# Editing a minibinder against a bacterial Fe-S metabolism associated domain-containing protein

Target sequence: MTDLPEKLAGTISNFETVDDPDFRSTMLIDYADRFQEVPERISTRPFPKDRQVPFCESEAYVWLEPLPDKKVKLHFAVENPSGISAKALAAVLDQTLSGLPPEEIAKVSPEIVYKLFGRNISMGKGQGLTALVTMVKTEAQKLASGSPEA

Starting binder sequence: SGKYFDKLSEDKVRQIFLRAFKRQLREGDDEKQKKLVELFEKLMKAKKEGDEEVFDEAAEEFREHFPEEFEEVMRQ

Predicted structure:
């Protein structure tokens, strides 16, 4: 069972409640339309390679910005102009996880990709999208620990 | 009555939902998004089952909560 942050769990519930592939796609496009690229105060082009999501055809990037009171703001970039799925996922994660402590963000699971996009997505798309979520989770875990663990 | 049942195809119900969902997503109103999804499911189920009374009741509630989107589609 998932122990996801409340807003993320609610968003997933909305997608699971709407059991219609065309509806799912349209909802995801609406999220993609809300995608906001990482602001220049955080990073400018060319984006650092160590922020790049591995195995992602959309060329996505992830930053976790520490905020006051042990909270975190998520930032993303997607270099592929056709990367609608990556933009949609980034927007979902930003809307539901930004402002939480890193311990809460670390509860995110790559499984949410299949709950949002359905299980019939291509293997390559699934690989890149789950890697994006995994990177968010991993970076949050590092912030929650305060230092790298050996 | 059939006030809305015969006037709102499944496609029009989908159009109202998508317009309302897009606006509620911008506004960040989680409770309205949940209400929207619940009403959409009720409308679609009632439409498929031919339950005109349930459909019209849900459509009236839909109009009350999302009047702009409802009226935009009804004008089509």

Every structure and outcome here is a computed prediction about the interface, and none is a laboratory measurement.

## Design 1: R26T

Q: The starting binder serves as the template, meaning the best design so far. What happens when its R26, in helix 1, becomes threonine?

A: With R26T, the modelled interaction gets weaker. R26 only grazes target R34, yet the threonine design cannot be placed reliably on the target. So small a contact does not explain the loss. The template keeps R26.

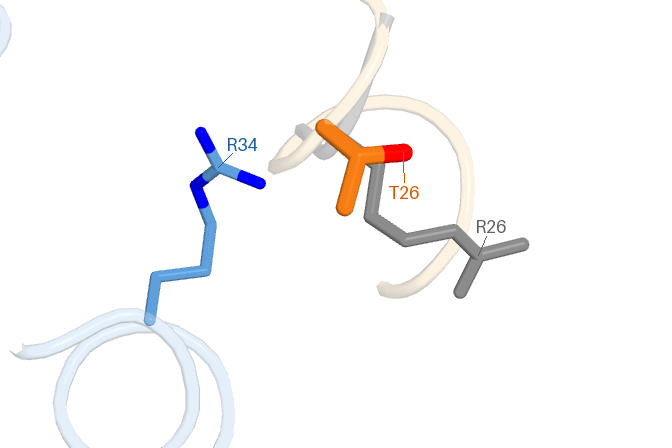
R26T overlaid on the template's pose, with the old side chain in gray, the new one in orange and target R34 in blue. In every panel, a dashed line is a polar contact in that particular model; the description keeps to bonds found in a majority of the models.

## Design 2: L18K

Q: How does lysine compare with leucine at binder position 18, in helix 1?

A: L18K makes the modelled interaction stronger. Leucine rests against target F23 and T26, while lysine keeps only the T26 contact, so the contacts alone do not account for the gain. A charged tip may suit a site near the target's acidic residues. L18K joins the template.

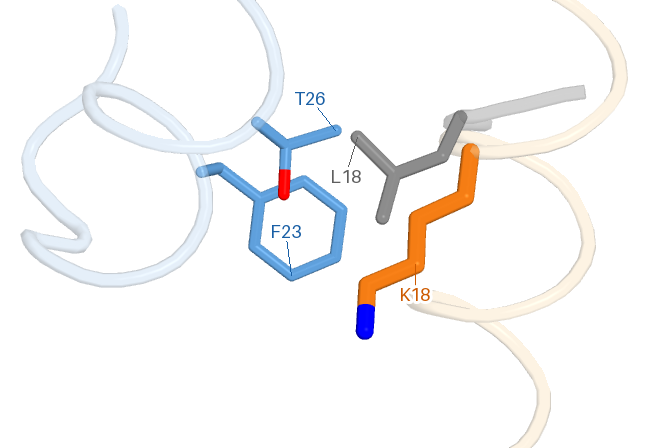
L18K beside target F23 and T26.

## Design 3: F21R

Q: What follows from replacing the binder's F21, in helix 1, with arginine?

A: The modelled interaction weakens with F21R. In the template, the ring lies against target M27 and D30; with arginine, no dependable binding arrangement emerges. Although arginine could in principle pair with an aspartate, the nonpolar surface beside M27 probably matters more. F21 stays.

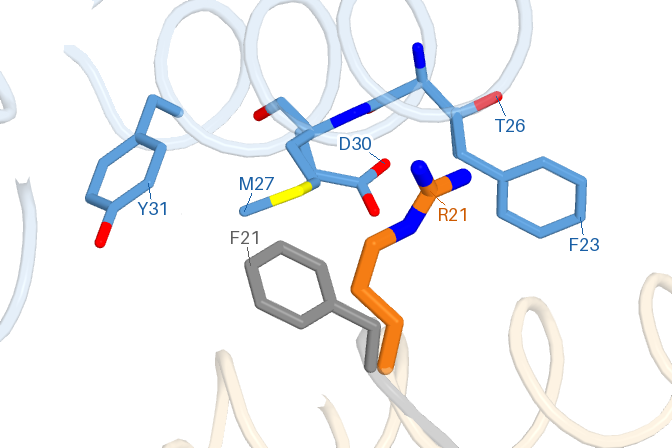
F21R overlaid on the template's pose, among target F23, T26, M27, D30 and Y31.

## Design 4: R26K

Q: What is the effect of exchanging one positive residue for another, arginine for lysine, at binder position 26?

A: R26K leaves the modelled interaction about the same. Lysine settles against target R34, which arginine only brushes, but the closer contact brings no clear benefit. Taken with R26T, this suggests that length or positive charge is useful here. The template retains arginine.

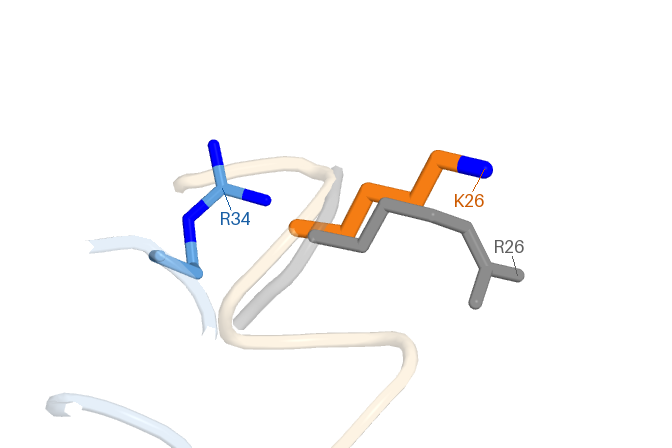
R26K next to target R34.

## Design 5: V37E

Q: How does the binder fare with glutamate in place of V37, in helix 2?

A: V37E makes the modelled interaction much weaker. Valine nestles against target N14, T17 and V18, whereas the glutamate design has no well-defined position on the target. A likely reason is that a longer, charged side chain fits this snug site poorly and must shed water to enter it. V37 remains.

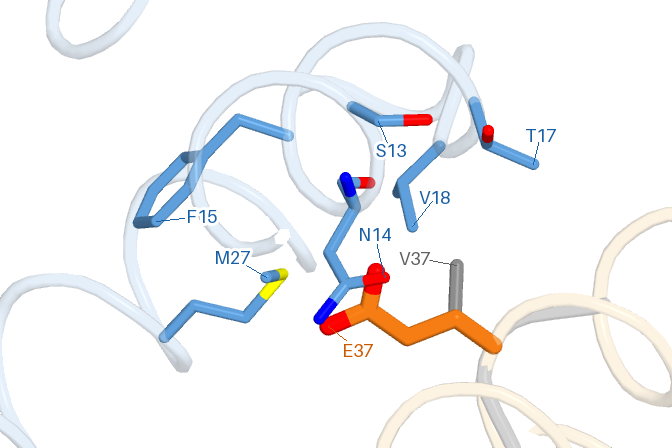
V37E overlaid on the template's pose, with nearby target residues including N14, T17 and V18.

## Design 6: V37A

Q: What does alanine do at the same binder position?

A: Under V37A, the modelled interaction gets weaker. Valine's packing with target N14, T17 and V18 gives way to faint contacts with S13, N14 and T17, and the binder shifts. Binder F17 leaves target F23 and M27 for N14, T17 and V18, while binder R14 loses target F23. Alanine appears too small for the site, and the F17 ring takes over valine's partners. The edit is dropped.

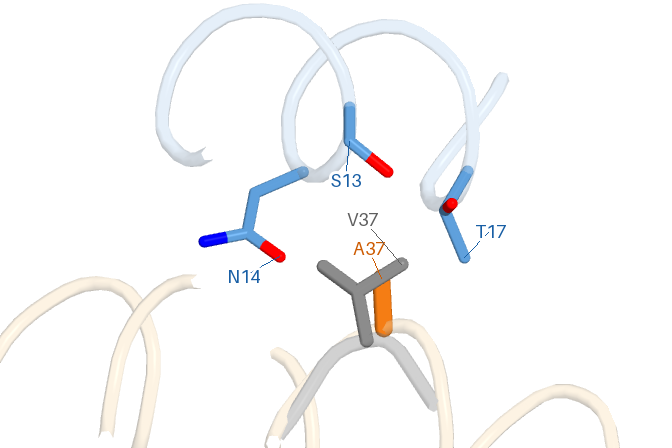
V37A near target S13, N14 and T17, with the old binder overlaid on the new pose.

## Design 7: F21L

Q: What happens when the binder's aromatic F21 becomes leucine, another nonpolar residue?

A: The modelled interaction is much weaker with F21L. The template's ring meets target M27 and D30, but the leucine design yields no trustworthy placement. Nonpolar character alone seems insufficient, and the ring's reach or flat face may be what the site needs. The template is unchanged.

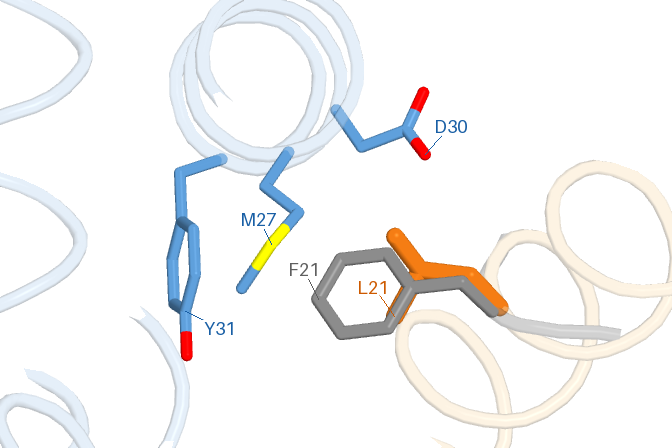
F21L overlaid on the template's pose, beside target M27, D30 and Y31.

## Design 8: F21V

Q: How does valine compare with phenylalanine at binder position 21?

A: F21V also weakens the modelled interaction greatly, leaving the binder's position uncertain. Valine is short and probably cannot span the surface that the ring covers on target M27 and D30. Arginine, leucine and valine all fall behind phenylalanine, which points to a preference for a large aromatic side chain. F21 is kept.

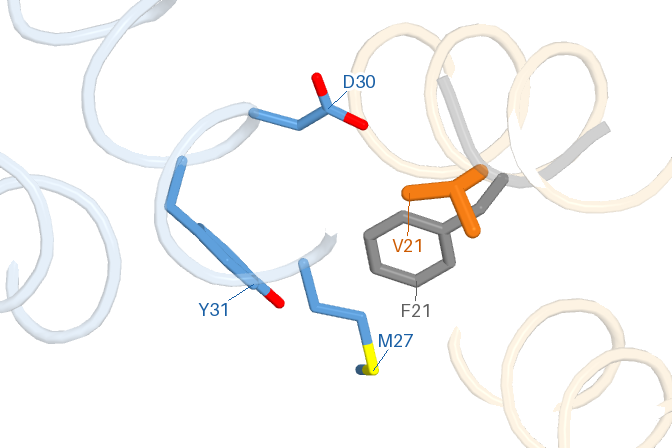
F21V with target M27, D30 and Y31.

## Design 9: V37Y

Q: What comes of putting tyrosine at binder position 37?

A: V37Y gives a weaker modelled interaction. Where valine fits against target N14, T17 and V18, tyrosine produces no reliable arrangement, plausibly because its ring is too bulky. Together with the alanine and glutamate designs, this suggests a site sized for a compact, branched, nonpolar residue. Valine stays.

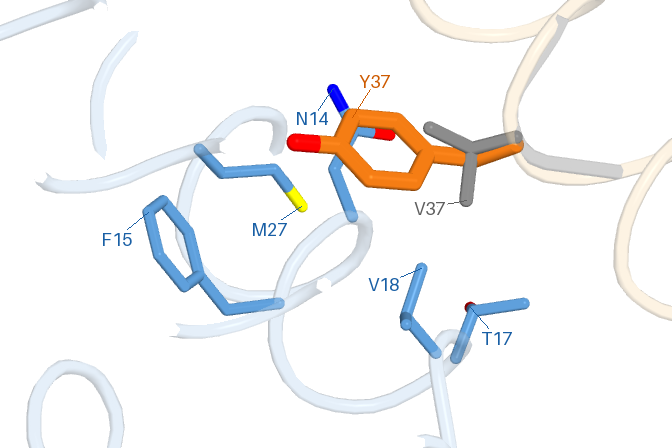
V37Y overlaid on the template's pose, among target N14, F15, T17, V18 and M27.

## Design 10: I16M

Q: How does the binder respond when I16, in helix 1, becomes methionine?

A: With I16M, the modelled interaction gets much stronger. Neither side chain touches the target consistently, and the contact changes lie elsewhere. Binder K18 gains a salt bridge to target D22, binder F21 meets target F23, and binder F40 meets target D20. Meanwhile, binder R14 loses target F23 and binder F17 loses target M27.

The effect is presumably indirect: methionine is more flexible than isoleucine and generally suits helices better, so it may let the binder settle differently. I16M is carried forward alongside L18K.

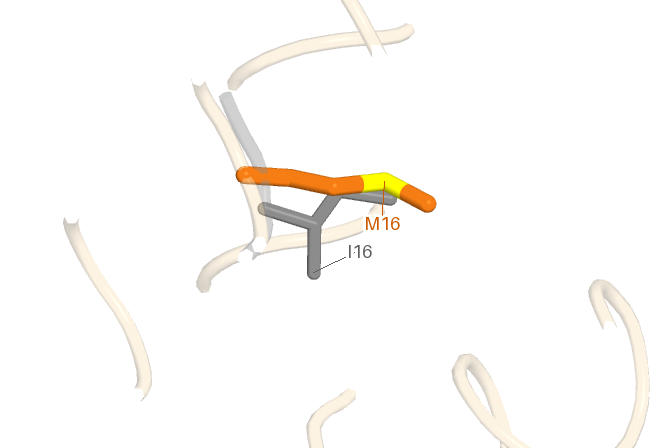
I16M, with no target residue near enough to be drawn.

## Design 11: L25I

Q: What happens if the binder's L25, in helix 1, is replaced by its isomer, isoleucine?

A: L25I makes the modelled interaction much weaker. Both side chains lie against target D30, Y31 and R34, and isoleucine even adds a hydrogen bond from its backbone to target Q95. These contacts do not explain the drop. Branching closer to the backbone may alter the fit or strain the helix. The template keeps leucine.

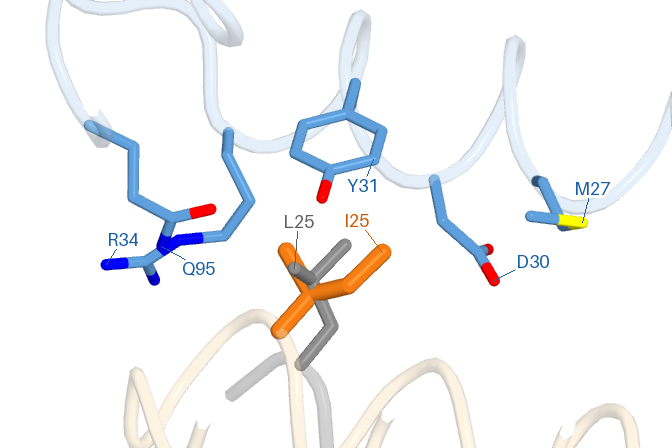
L25I among target M27, D30, Y31, R34 and Q95.

## Design 12: D30W

Q: What is the effect of changing the binder's own D30, in helix 2, to tryptophan?

A: The modelled interaction gets weaker with D30W. Aspartate just skims target K7, while tryptophan leans on target G10 and T11. The new packing may not make up for exposing a large ring or removing a negative charge near that lysine. The edit is set aside.

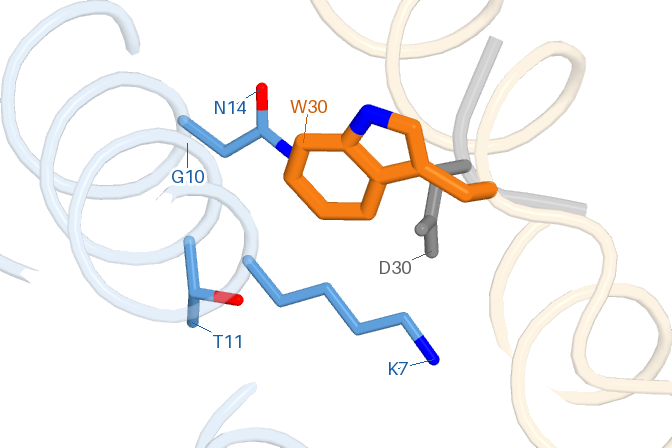
Binder edit D30W near target K7, G10, T11 and N14.

## Design 13: L25E

Q: How does a negatively charged glutamate fare at binder position 25?

A: L25E leaves the modelled interaction much weaker. Leucine sits against target D30, Y31 and R34, but the glutamate design cannot be positioned with any certainty. Any attraction to R34 is probably outweighed by repulsion from target D30 and the loss of leucine's nonpolar fit. L25 remains.

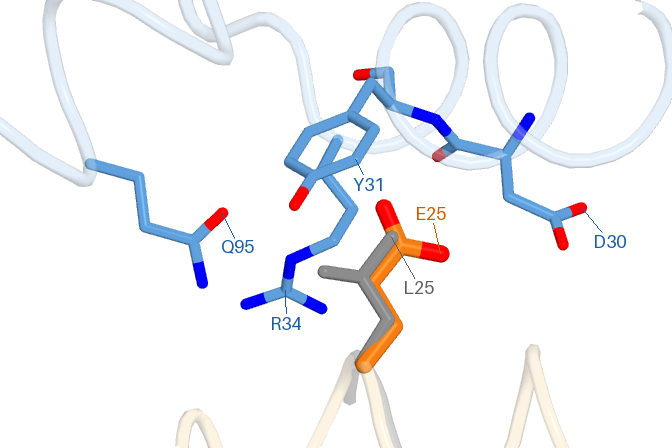
L25E overlaid on the template's pose, beside target D30, Y31, R34 and Q95.

## Design 14: L25K

Q: And what does a positively charged lysine do at binder position 25?

A: With L25K, the modelled interaction is again much weaker. The binder adopts a different pose, in which lysine forms salt bridges with target D20 and D22 and rests on D22, away from leucine's partners D30, Y31 and R34. Since isoleucine and both charged residues fare poorly, the original site seems to favor leucine's shape as well as its nonpolar character. The template stands.

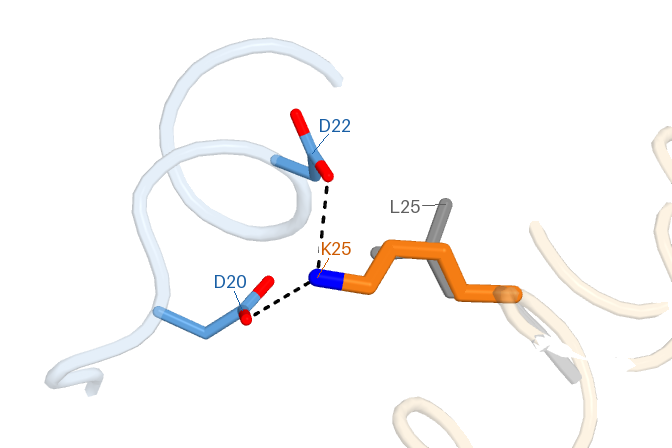
L25K near target D20 and D22, with the old binder overlaid on the new pose.

## Design 15: F17G

Q: What follows when the binder's F17, in helix 1, becomes glycine?

A: F17G makes the modelled interaction much stronger. The ring presses against target F23, which glycine hardly reaches. Elsewhere, binder K18 gains packing with target D22, and binder E41 gains a hydrogen bond to the backbone of target D20. Glycine usually destabilizes helices, but removing the ring may let the surrounding residues approach the target more closely. F17G enters the template.

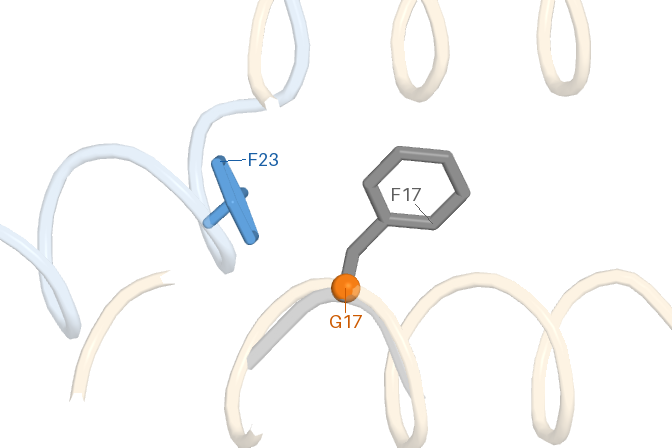
F17G beside target F23.

## Design 16: E41S

Q: How does serine compare with glutamate at binder position 41, in helix 2?

A: The modelled interaction is essentially unchanged by E41S. Glutamate lies along target T17, V18 and D19 and hydrogen-bonds to the backbone of D19 and D20. Serine instead bonds to the backbone of target T17. One polar contact may substitute for the others, or the position may contribute less than its contacts suggest. The template keeps E41.

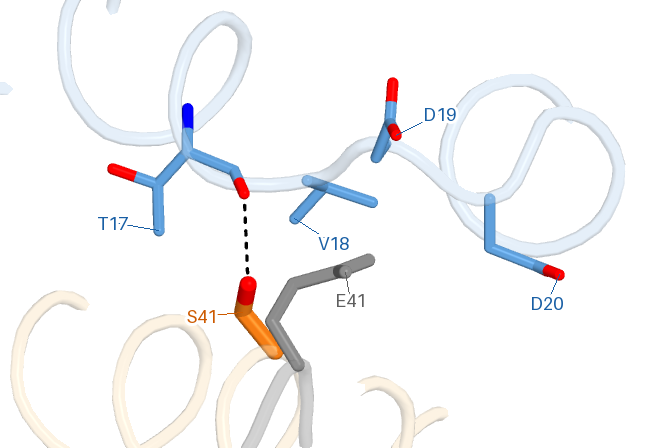
E41S with target T17, V18, D19 and D20.

## I16M, F17G and L18K together

The best design of the series carries I16M, F17G and L18K. Its modelled interaction is much stronger than the starting binder's, and its interface is predicted with confidence.

Final binder sequence: SGKYFDKLSEDKVRQMGKRAFKRQLREGDDEKQKKLVELFEKLMKAKKEGDEEVFDEAAEEFREHFPEEFEEVMRQ

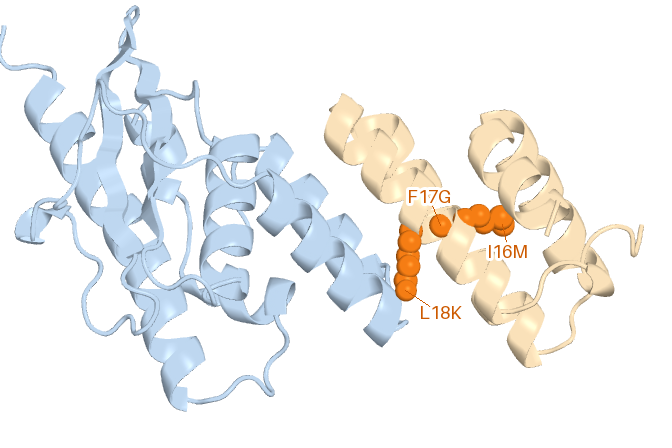
The whole final complex, with the target in pale blue, the binder in pale orange and the side chains that differ from the start as orange spheres.

## What this target wants from a binder

The predictions favor three closely fitted nonpolar residues on the binder: aromatic F21 against target M27 and Y31, L25 against target D30, Y31 and R34, and compact V37 against target N14, T17 and V18. Binder L36 and F40 also cover target F23, though no edit tests them.

Around these, the favored design meets the target's acidic residues with positive ones, pairing binder R14 with target D20 and binder K18 with target D22. On the binder, position 26 does about equally well with arginine or lysine, and position 41 with glutamate or serine. Methionine at 16 and glycine at 17 are favored in this setting, apparently through their effects on other contacts.

The predictions argue against adding charge or changing size or shape at binder positions 21, 25 and 37, and against threonine at 26 or tryptophan at 30. They favor preserving the fit of F21, L25 and V37, even where a replacement offers a new hydrogen bond or salt bridge.